Designing a minibinder against an Actinomycetes phosphatase-family protein

The target is a phosphatidic acid phosphatase type 2/haloperoxidase domain-containing protein from Actinomycetes.

Target sequence: MSSISKLNDAESHVLQAIQDVAFDAPGVVPTARGLSHFGEHALGWMALSALAAGIDKPRRRQWAGVGVAAFGAHAASVVIKRVVQRRRPDYSYVRVGVKTPSRLSFPSSHSTSTTAFLVAAARVTGNRSFWLGVPVMMASRMVLGVHYPSDTAVGALLGATTAQVVSRLERKTA

Starting minibinder: DKLEVYTYYYDEDDDDYYVESRFAGKVYYAQNWETGIKTLLRVFKNDPDFLKQYKKFDPKDIKKFKAQ

The two are predicted to dock like this:
């Protein structure tokens, strides 16, 4: 058994433990499914960024940067998925609560684009409460059984990094 | 209550079909039909009606190409 296979088995037991507590709790799976649909391909986050740019015109350039961060984070995650080729959890003791468009697990594109949006939005608004959405999105992927914990953690780090890079580039061109 | 399995996605790399498995209002997804019905088995392990259908399940009864 390879080191990667041992890691996958260990992480799948973490998913099982999370699901034993949360999967049947009222509202949890429906909410996680909603977050999954909203964050698919980063489209919900980019749409929110565009809406904010239209409403908050004095900061429209900063909100465009938020959208760029979400899109760039998503794109980066797709590239890494193609290189790493980690398969999603496929165990009978891990329930999967939503359809997925591909087999590729690492890193979580939802965690990546969502974190990029939330970190960037926190910076534009000065409201650090946006950061609370990061563990919420990560947990939603694990409850749905579609990602290992490490997929979501690395995705969050990649998303935060992308937001930082876009913010620095925006400041240099301002 | 009927044990139903639908394919919904063809994985060209593995020459295999992702499935949606259903029983008694529970819907789960899996990368193959065996994992799908085993997931249901863990939930319905004490349901005699499910167990009868599980033991008799024939892959020929998989309903193909459910639209996305």
């Amino acid at each position: 058994m390879s080191s990667i296979s041992k890691l996958n088995d260990a992480e799948s037991h973490v998913l099982q433990a999370i699901q034993d507590v949360a999967f049947d709790a009222p509202g949890v799976v429906p909410t996680a499914r909603g977050l999954s649909h909203f964050g698919e391909h980063a489209l919900g986050w980019m749409a929110l960024s565009a809406l904010a740019a239209g409403i908050d015109k004095p900061r429209r350039r900063q909100w465009a940067g938020v959208g760029v961060a979400a899109f760039g984070a998503h794109a980066a995650s797709v590239v890494i998925k193609r290189v790493v080729q980690r398969r999603r959890p496929d165990y009978s003791y891990v329930r999967v609560g939503v359809k997925t468009p591909s087999r590729l697990s690492f890193p979580s594109s939802h965690s990546t684009s969502t974190t990029a949006f939330l970190v960037a939005a926190a910076r534009v608004t000065g409201n650090r409460s946006f950061w609370l959405g990061v563990p919420v999105m990560m947990a939603s992927r694990m409850v749905l059984g579609v990602h290992y914990p490490s997929d979501t953690a690395v995705g969050a780090l990649l998303g935060a990094t992308t937001a930082q890079v876009v913010s620095r580039l925006e400041r240099k061109t301002a | 209550d009927k044990l139903e399995v639908y394919t919904y996605y063809y994985d060209e790399d593995d020459d295999d079909y992702y499935v949606e498995s259903r029983f008694a209002g529970k819907v789960y997804y899996a990368q193959n039909w065996e994992t799908g019905i085993k997931t249901l088995l863990r939930v319905f392990k004490n349901d005699p009606d499910f167990l009868k259908q599980y033991k008799k399940f024939d892959p020929k009864d998989i309903k193909k190409f459910k639209a996305q």

All structures and binding outcomes described here are computed predictions, and none comes from an experiment.

Q: What does T39S in the binder do to the interaction with the target?

A: It loosens the predicted interaction, so the starting design remains the current lead. T39, on the binder's first helix, hydrogen-bonds to the backbone of target S92 and rests against target R95. Serine keeps the hydroxyl but lacks the methyl group, which may supply packing or orient that bond. The variant cannot be placed reliably enough to check.

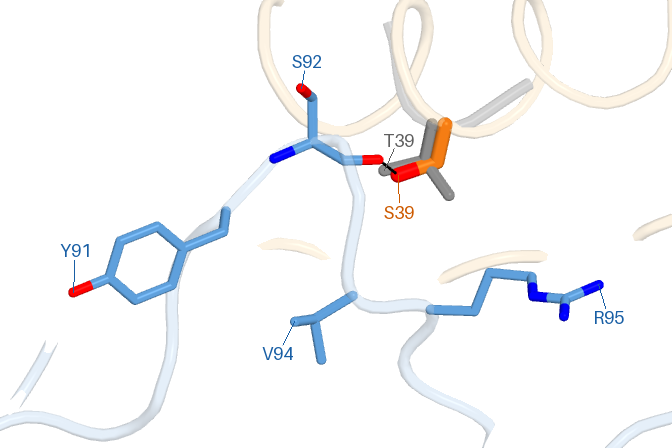
T39S, with the old side chain in gray, the new one in orange, and target Y91, S92, V94 and R95 in blue. These views use one predicted model apiece and draw its polar contacts as dashes; the text follows the consensus of the predictions, so the two can differ.

Q: Is binding impaired by Y8N?

A: No, predicted binding is preserved, though the substitution is not kept. Y8, on the binder's first strand, lies against target K99, while asparagine finds no lasting partner. New contacts from binder E12, D15 and Q31 to target R103 may offset the loss.

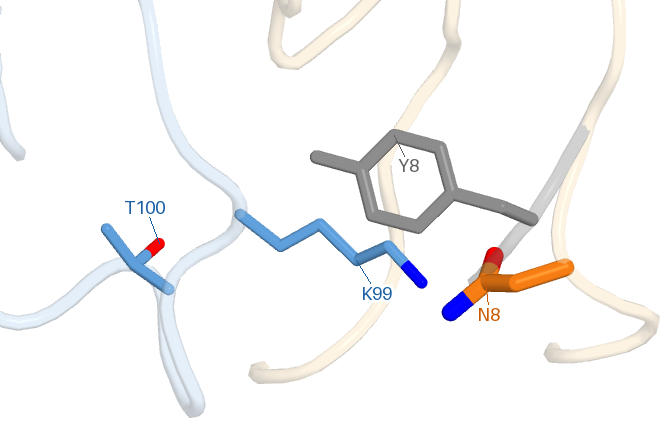
Y8N beside target K99 and T100.

Q: Does K38R reduce how well the binder holds onto the target?

A: No, the modelled hold is about the same, and K38 stays. Lysine and arginine are both long and positively charged, and from this helix position either one only grazes target S92.

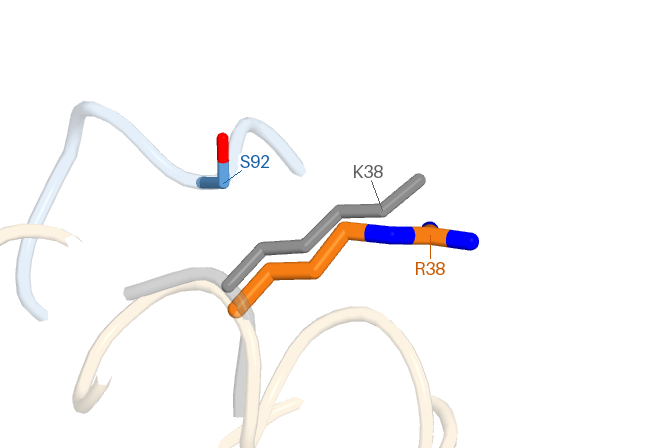
K38R with target S92.

Q: Does the D13T variant bind more tightly than the current lead?

A: Yes, it is predicted to bind more tightly, and it becomes the current lead. Binder D13, in a loop, lies against target R103 and forms a salt bridge with it, whereas the neutral threonine makes no persistent contact. Losing a salt bridge does not explain the gain.

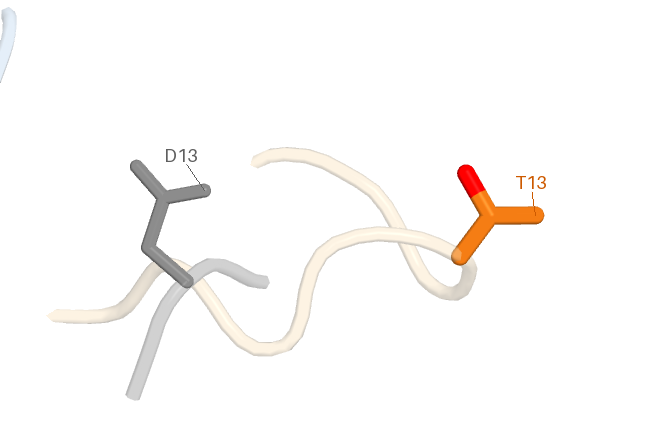
D13T, with the old binder overlaid on the new pose and no target residue near enough to draw.

Q: Does the R42Y variant show enhanced affinity over the current lead?

A: Yes, predicted affinity is enhanced, and R42Y is carried forward with D13T. On the binder's helix, arginine leans on target Y93. Tyrosine keeps that packing and adds a hydrogen bond to target Q16, so a rigid ring with a polar tip seems to suit this spot.

Elsewhere, binder K26 gains a salt bridge to target D24, and binder V43 meets target R95. Binder Y10 lets go of target T100 and P101, and binder Q31 loses a backbone hydrogen bond to target D90.

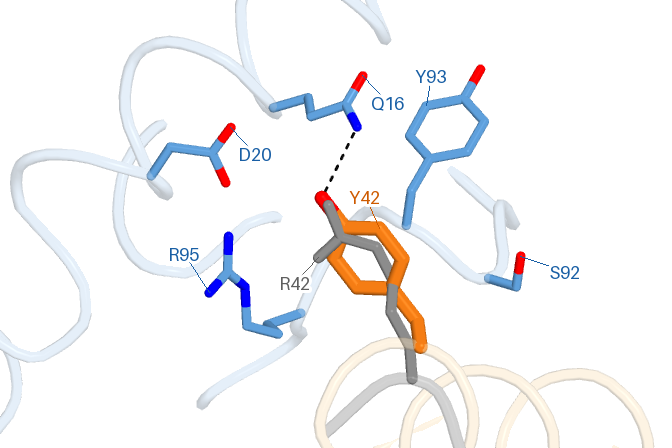
R42Y among target Q16, D20, S92, Y93 and R95.

Q: Does binding rise after Y28N/Y29F/N32R/K38L?

A: No, predicted binding falls sharply, and none of these substitutions is kept. In the current lead, third-strand Y28 packs against target F23 and R95, Y29 lies along target V96 to K99, loop residue N32 hydrogen-bonds to target D90, and K38 brushes target S92. The variant has no dependable bound arrangement. Losing the Y28 ring or the N32 bond could be responsible, but the effects cannot be separated.

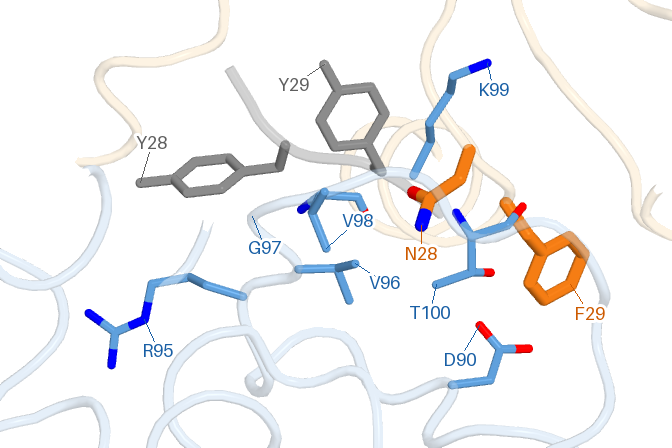
Y29F and Y28N overlaid on the earlier pose, with target D90 and R95 through T100.

Q: What does K26Q do to the interaction with the target?

A: It greatly loosens the modelled interaction, so K26 stays. This lysine on the binder's third strand forms a salt bridge with target D24. Glutamine is polar but uncharged, and with it the binder's placement becomes uncertain, which suggests that the charge matters.

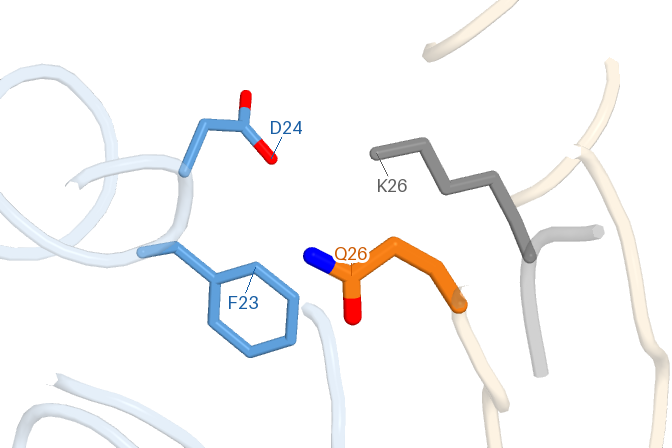
K26Q with target F23 and D24.

Q: Is binding impaired by Q31F?

A: Yes, predicted binding is severely impaired, and the current lead is unchanged. Binder Q31 sits in the loop after the third strand, against target R103. Phenylalanine is bulkier and its side chain cannot hydrogen-bond, so it may fit poorly in the loop as it stands. No trustworthy complex emerges to show the cause.

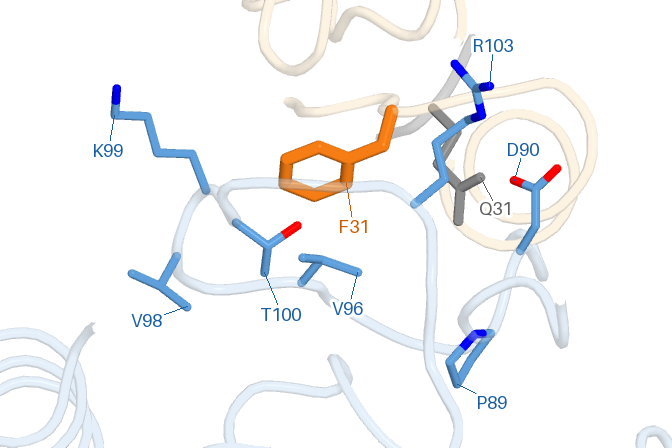
Q31F overlaid on the earlier pose, with target residues including P89, D90, T100 and R103.

Q: Does I37L reduce the binder's hold on the target?

A: Yes, the predicted hold is much reduced, and I37 stays. This helix residue has no regular contact with the target, yet leucine leaves the binding mode unresolved. The contacts offer no explanation, though the different branching might disturb the binder's own packing.

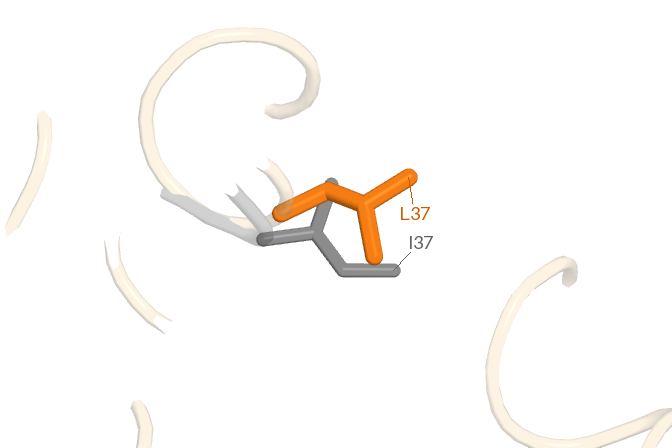
I37L, with no target residue close enough to show.

Q: Does the T13D/V27T/A30S/Q31F variant bind more tightly than the current lead?

A: Yes, computed binding is tighter, and this variant becomes the current lead. Where binder Q31 packs only against target R103, F31 reaches target R88, D90 and R103, plausibly laying its ring against their nonpolar portions. On the third strand, T27 skims target R33 and V96 just as valine does. Binder positions 13 and 30 have no stable target contact before or after.

Since Q31F alone is strongly unfavorable in the predictions, one or more of its companions probably helps accommodate the ring. This variant does not reveal which.

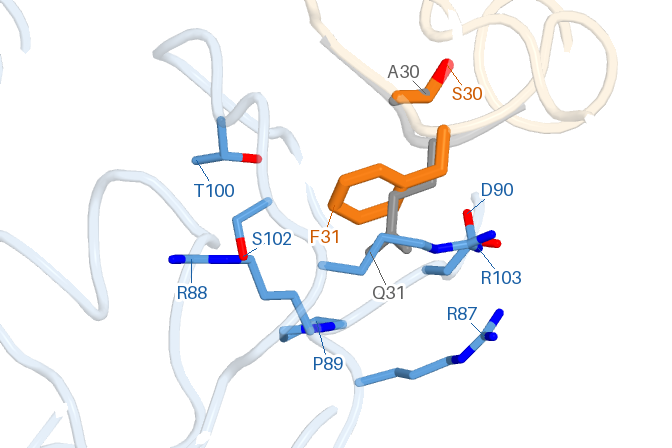
Q31F and A30S with target R87 through D90, T100, S102 and R103.

Q: Does the D14Y variant show enhanced affinity over the current lead?

A: No, predicted affinity is comparable, and D14 is retained. This loop aspartate forms salt bridges with target R87 and R103, and tyrosine packs against the same arginines. Aromatic rings often sit well on arginine, so one kind of attraction may be replacing another.

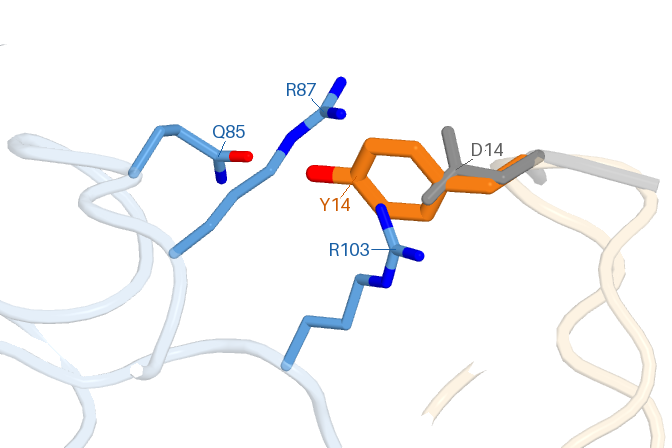
D14Y near target Q85, R87 and R103.

Q: Does binding rise after Y9F?

A: No, modelled binding falls, so Y9 stays. Neither ring at this first-strand position touches the target consistently, but binder F31 loses its packing against target D90 in the variant. The tyrosine hydroxyl may support the interface indirectly.

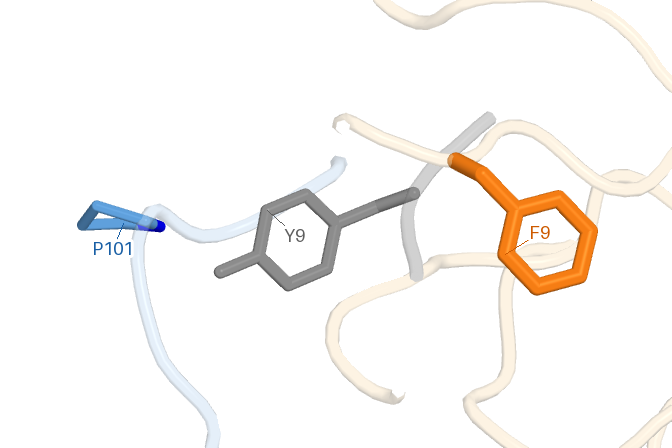
Y9F with target P101.

Q: What does A24G do to the interaction with the target?

A: It loosens the predicted interaction drastically and is dropped. Binder A24 lies in a loop without a steady target partner, so contacts do not account for the variant's failure to settle on the target. Glycine may make the loop leading into the third strand too flexible.

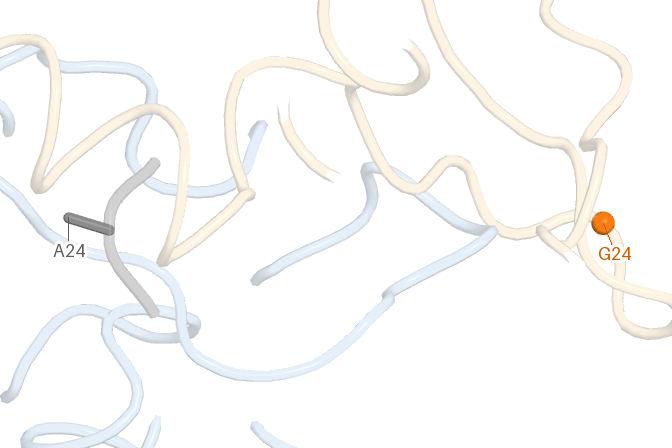
A24G overlaid on the earlier pose, with no target residue within drawing range.

Q: Is binding impaired by Y29I?

A: Yes, binding is expected to be heavily impaired, and Y29 stays. Its backbone hydrogen-bonds to the backbone of target V96, and it packs along target V96, G97, V98 and K99. Isoleucine could in principle make the same backbone bond, but its shorter, branched side chain probably cannot cover that stretch. Where the variant would sit is unclear.

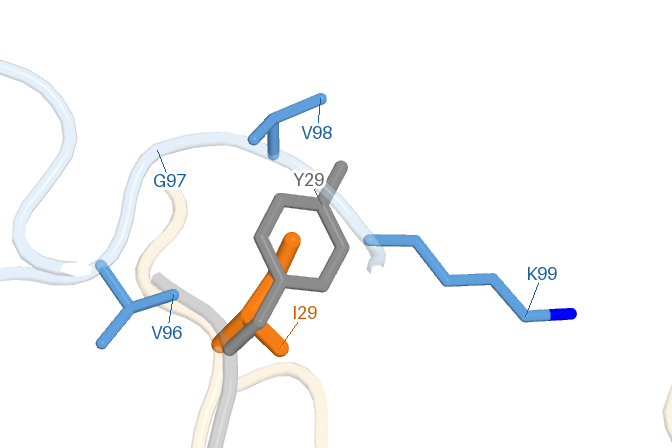
Y29I alongside target V96, G97, V98 and K99.

Q: Does Y18S/Y28K/T35I/Y42A reduce how well the binder holds on?

A: Yes, the computed hold is far weaker, and the variant is set aside. In the current lead, second-strand Y18 only brushes target R103, but Y28 packs against target F23 and R95, T35 hydrogen-bonds to target D90, and Y42 bonds to target Q16 and D20 while resting on target Y93. The variant strips away these rings and hydroxyls and has no well-defined placement. No single substitution can be blamed.

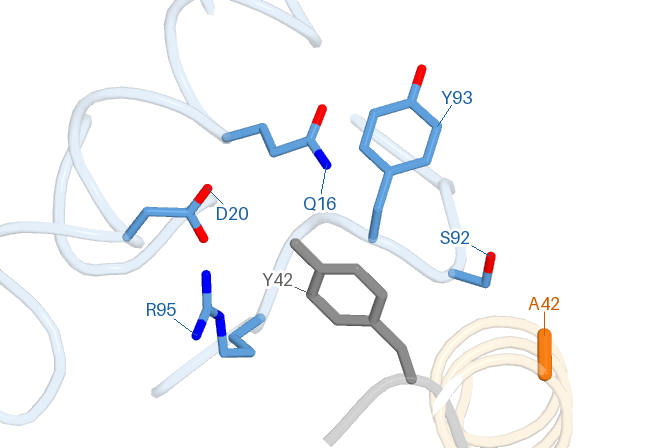
Y42A overlaid on the earlier pose, with target Q16, D20, S92, Y93 and R95.

Q: Does the Y8V/E20V/Y28K/Y29F variant bind more tightly than the current lead?

A: No, predicted binding is much weaker, and nothing is carried forward. In the current lead, Y8 and Y29 both press on target K99, which second-strand E20 just reaches. The variant alters all of these, and Y28K would put a positive charge near target R95. Either disruption could matter, but the substitutions come together and give no reliable complex to inspect.

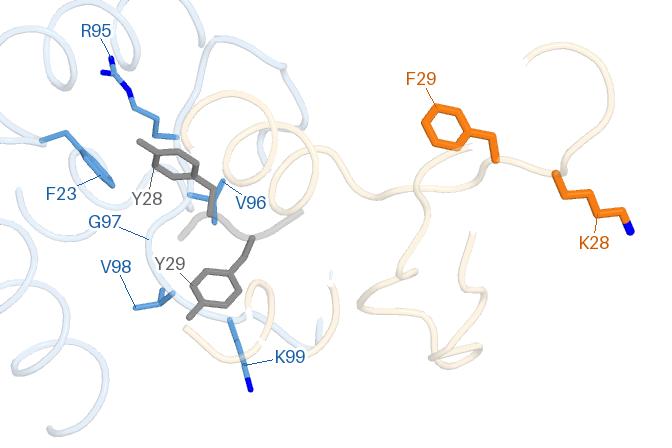
Y29F and Y28K overlaid on the earlier pose, with target F23 and R95 through K99.

Q: Does the F31Q variant show enhanced affinity over the current lead?

A: No, predicted affinity is diminished, and F31 stays. Glutamine still packs against target D90 and R103, but trades packing on target R88 for a hydrogen bond to its backbone. This reversal isolates position 31: phenylalanine is favored alongside binder D13, T27 and S30, whereas glutamine is favored alongside T13, V27 and A30. The ring's packing apparently pays off only in a suitable setting.

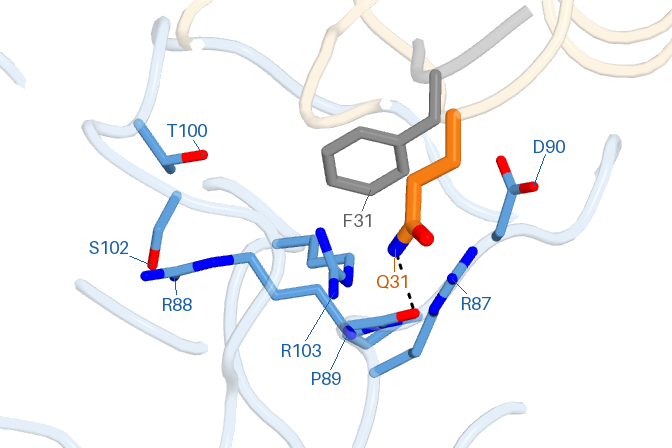
F31Q with target R87 through D90, T100, S102 and R103.

Q: Does binding rise after Y8F?

A: No, predicted binding falls steeply, and Y8 stays. Binder Y8 lies against target K99, and removing just its hydroxyl leaves the binder without a clear docking position. That contact does not explain so large a loss. Because asparagine is tolerated here in the starting design, a polar group may count for more than the ring, although the two backgrounds differ.

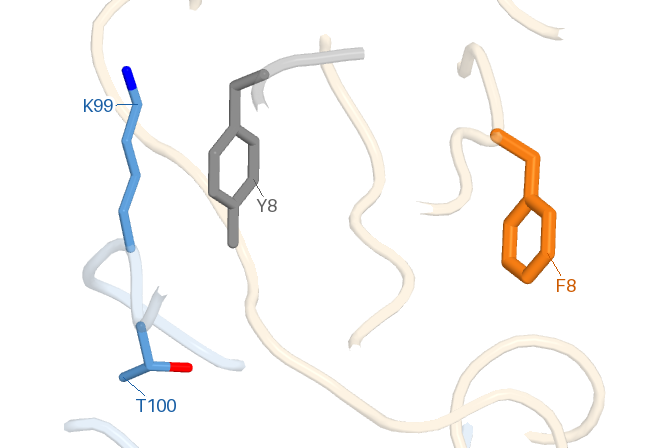
Y8F overlaid on the earlier pose, with target K99 and T100.

The best design overall carries V27T/A30S/Q31F/R42Y, with position 13 back at its original aspartate. It is predicted to bind far better than the starting design, and its interface is modelled with confidence.

Final sequence: DKLEVYTYYYDEDDDDYYVESRFAGKTYYSFNWETGIKTLLYVFKNDPDFLKQYKKFDPKDIKKFKAQ

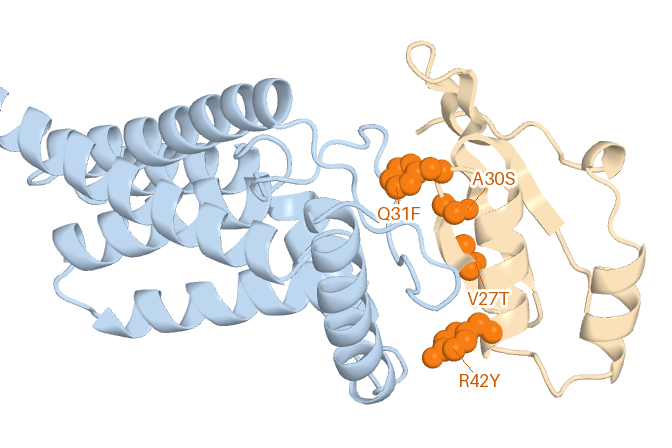
The whole final complex, with the target in pale blue, the binder in pale orange and the side chains that differ from the start as orange spheres.

Q: What does this target want from a binder?

A: The predictions favor a third strand that runs along the target's R95 to K99 loop, with tyrosines at binder positions 28 and 29 and a positive K26 facing target D24. On the binder's helix, they favor threonine at 39 against target S92 and R95, and tyrosine at 42 to combine packing on target Y93 with hydrogen bonds to target Q16 and D20. Binder N32 and T35 offer polar side chains to target D90, though neither is tested alone.

Phenylalanine is preferred at binder position 31, but only in the background containing D13, T27 and S30. Binder position 14 accepts aspartate or tyrosine against target R87 and R103, position 38 accepts lysine or arginine, and position 8 appears to need a polar group.

The predictions argue against neutralizing K26, trimming T39 to serine, replacing Y29 with isoleucine, or removing the hydroxyl of Y8 or Y9. They also favor leaving binder A24 and I37 alone, since even modest substitutions at these positions, which have no steady target contact, sharply weaken predicted binding.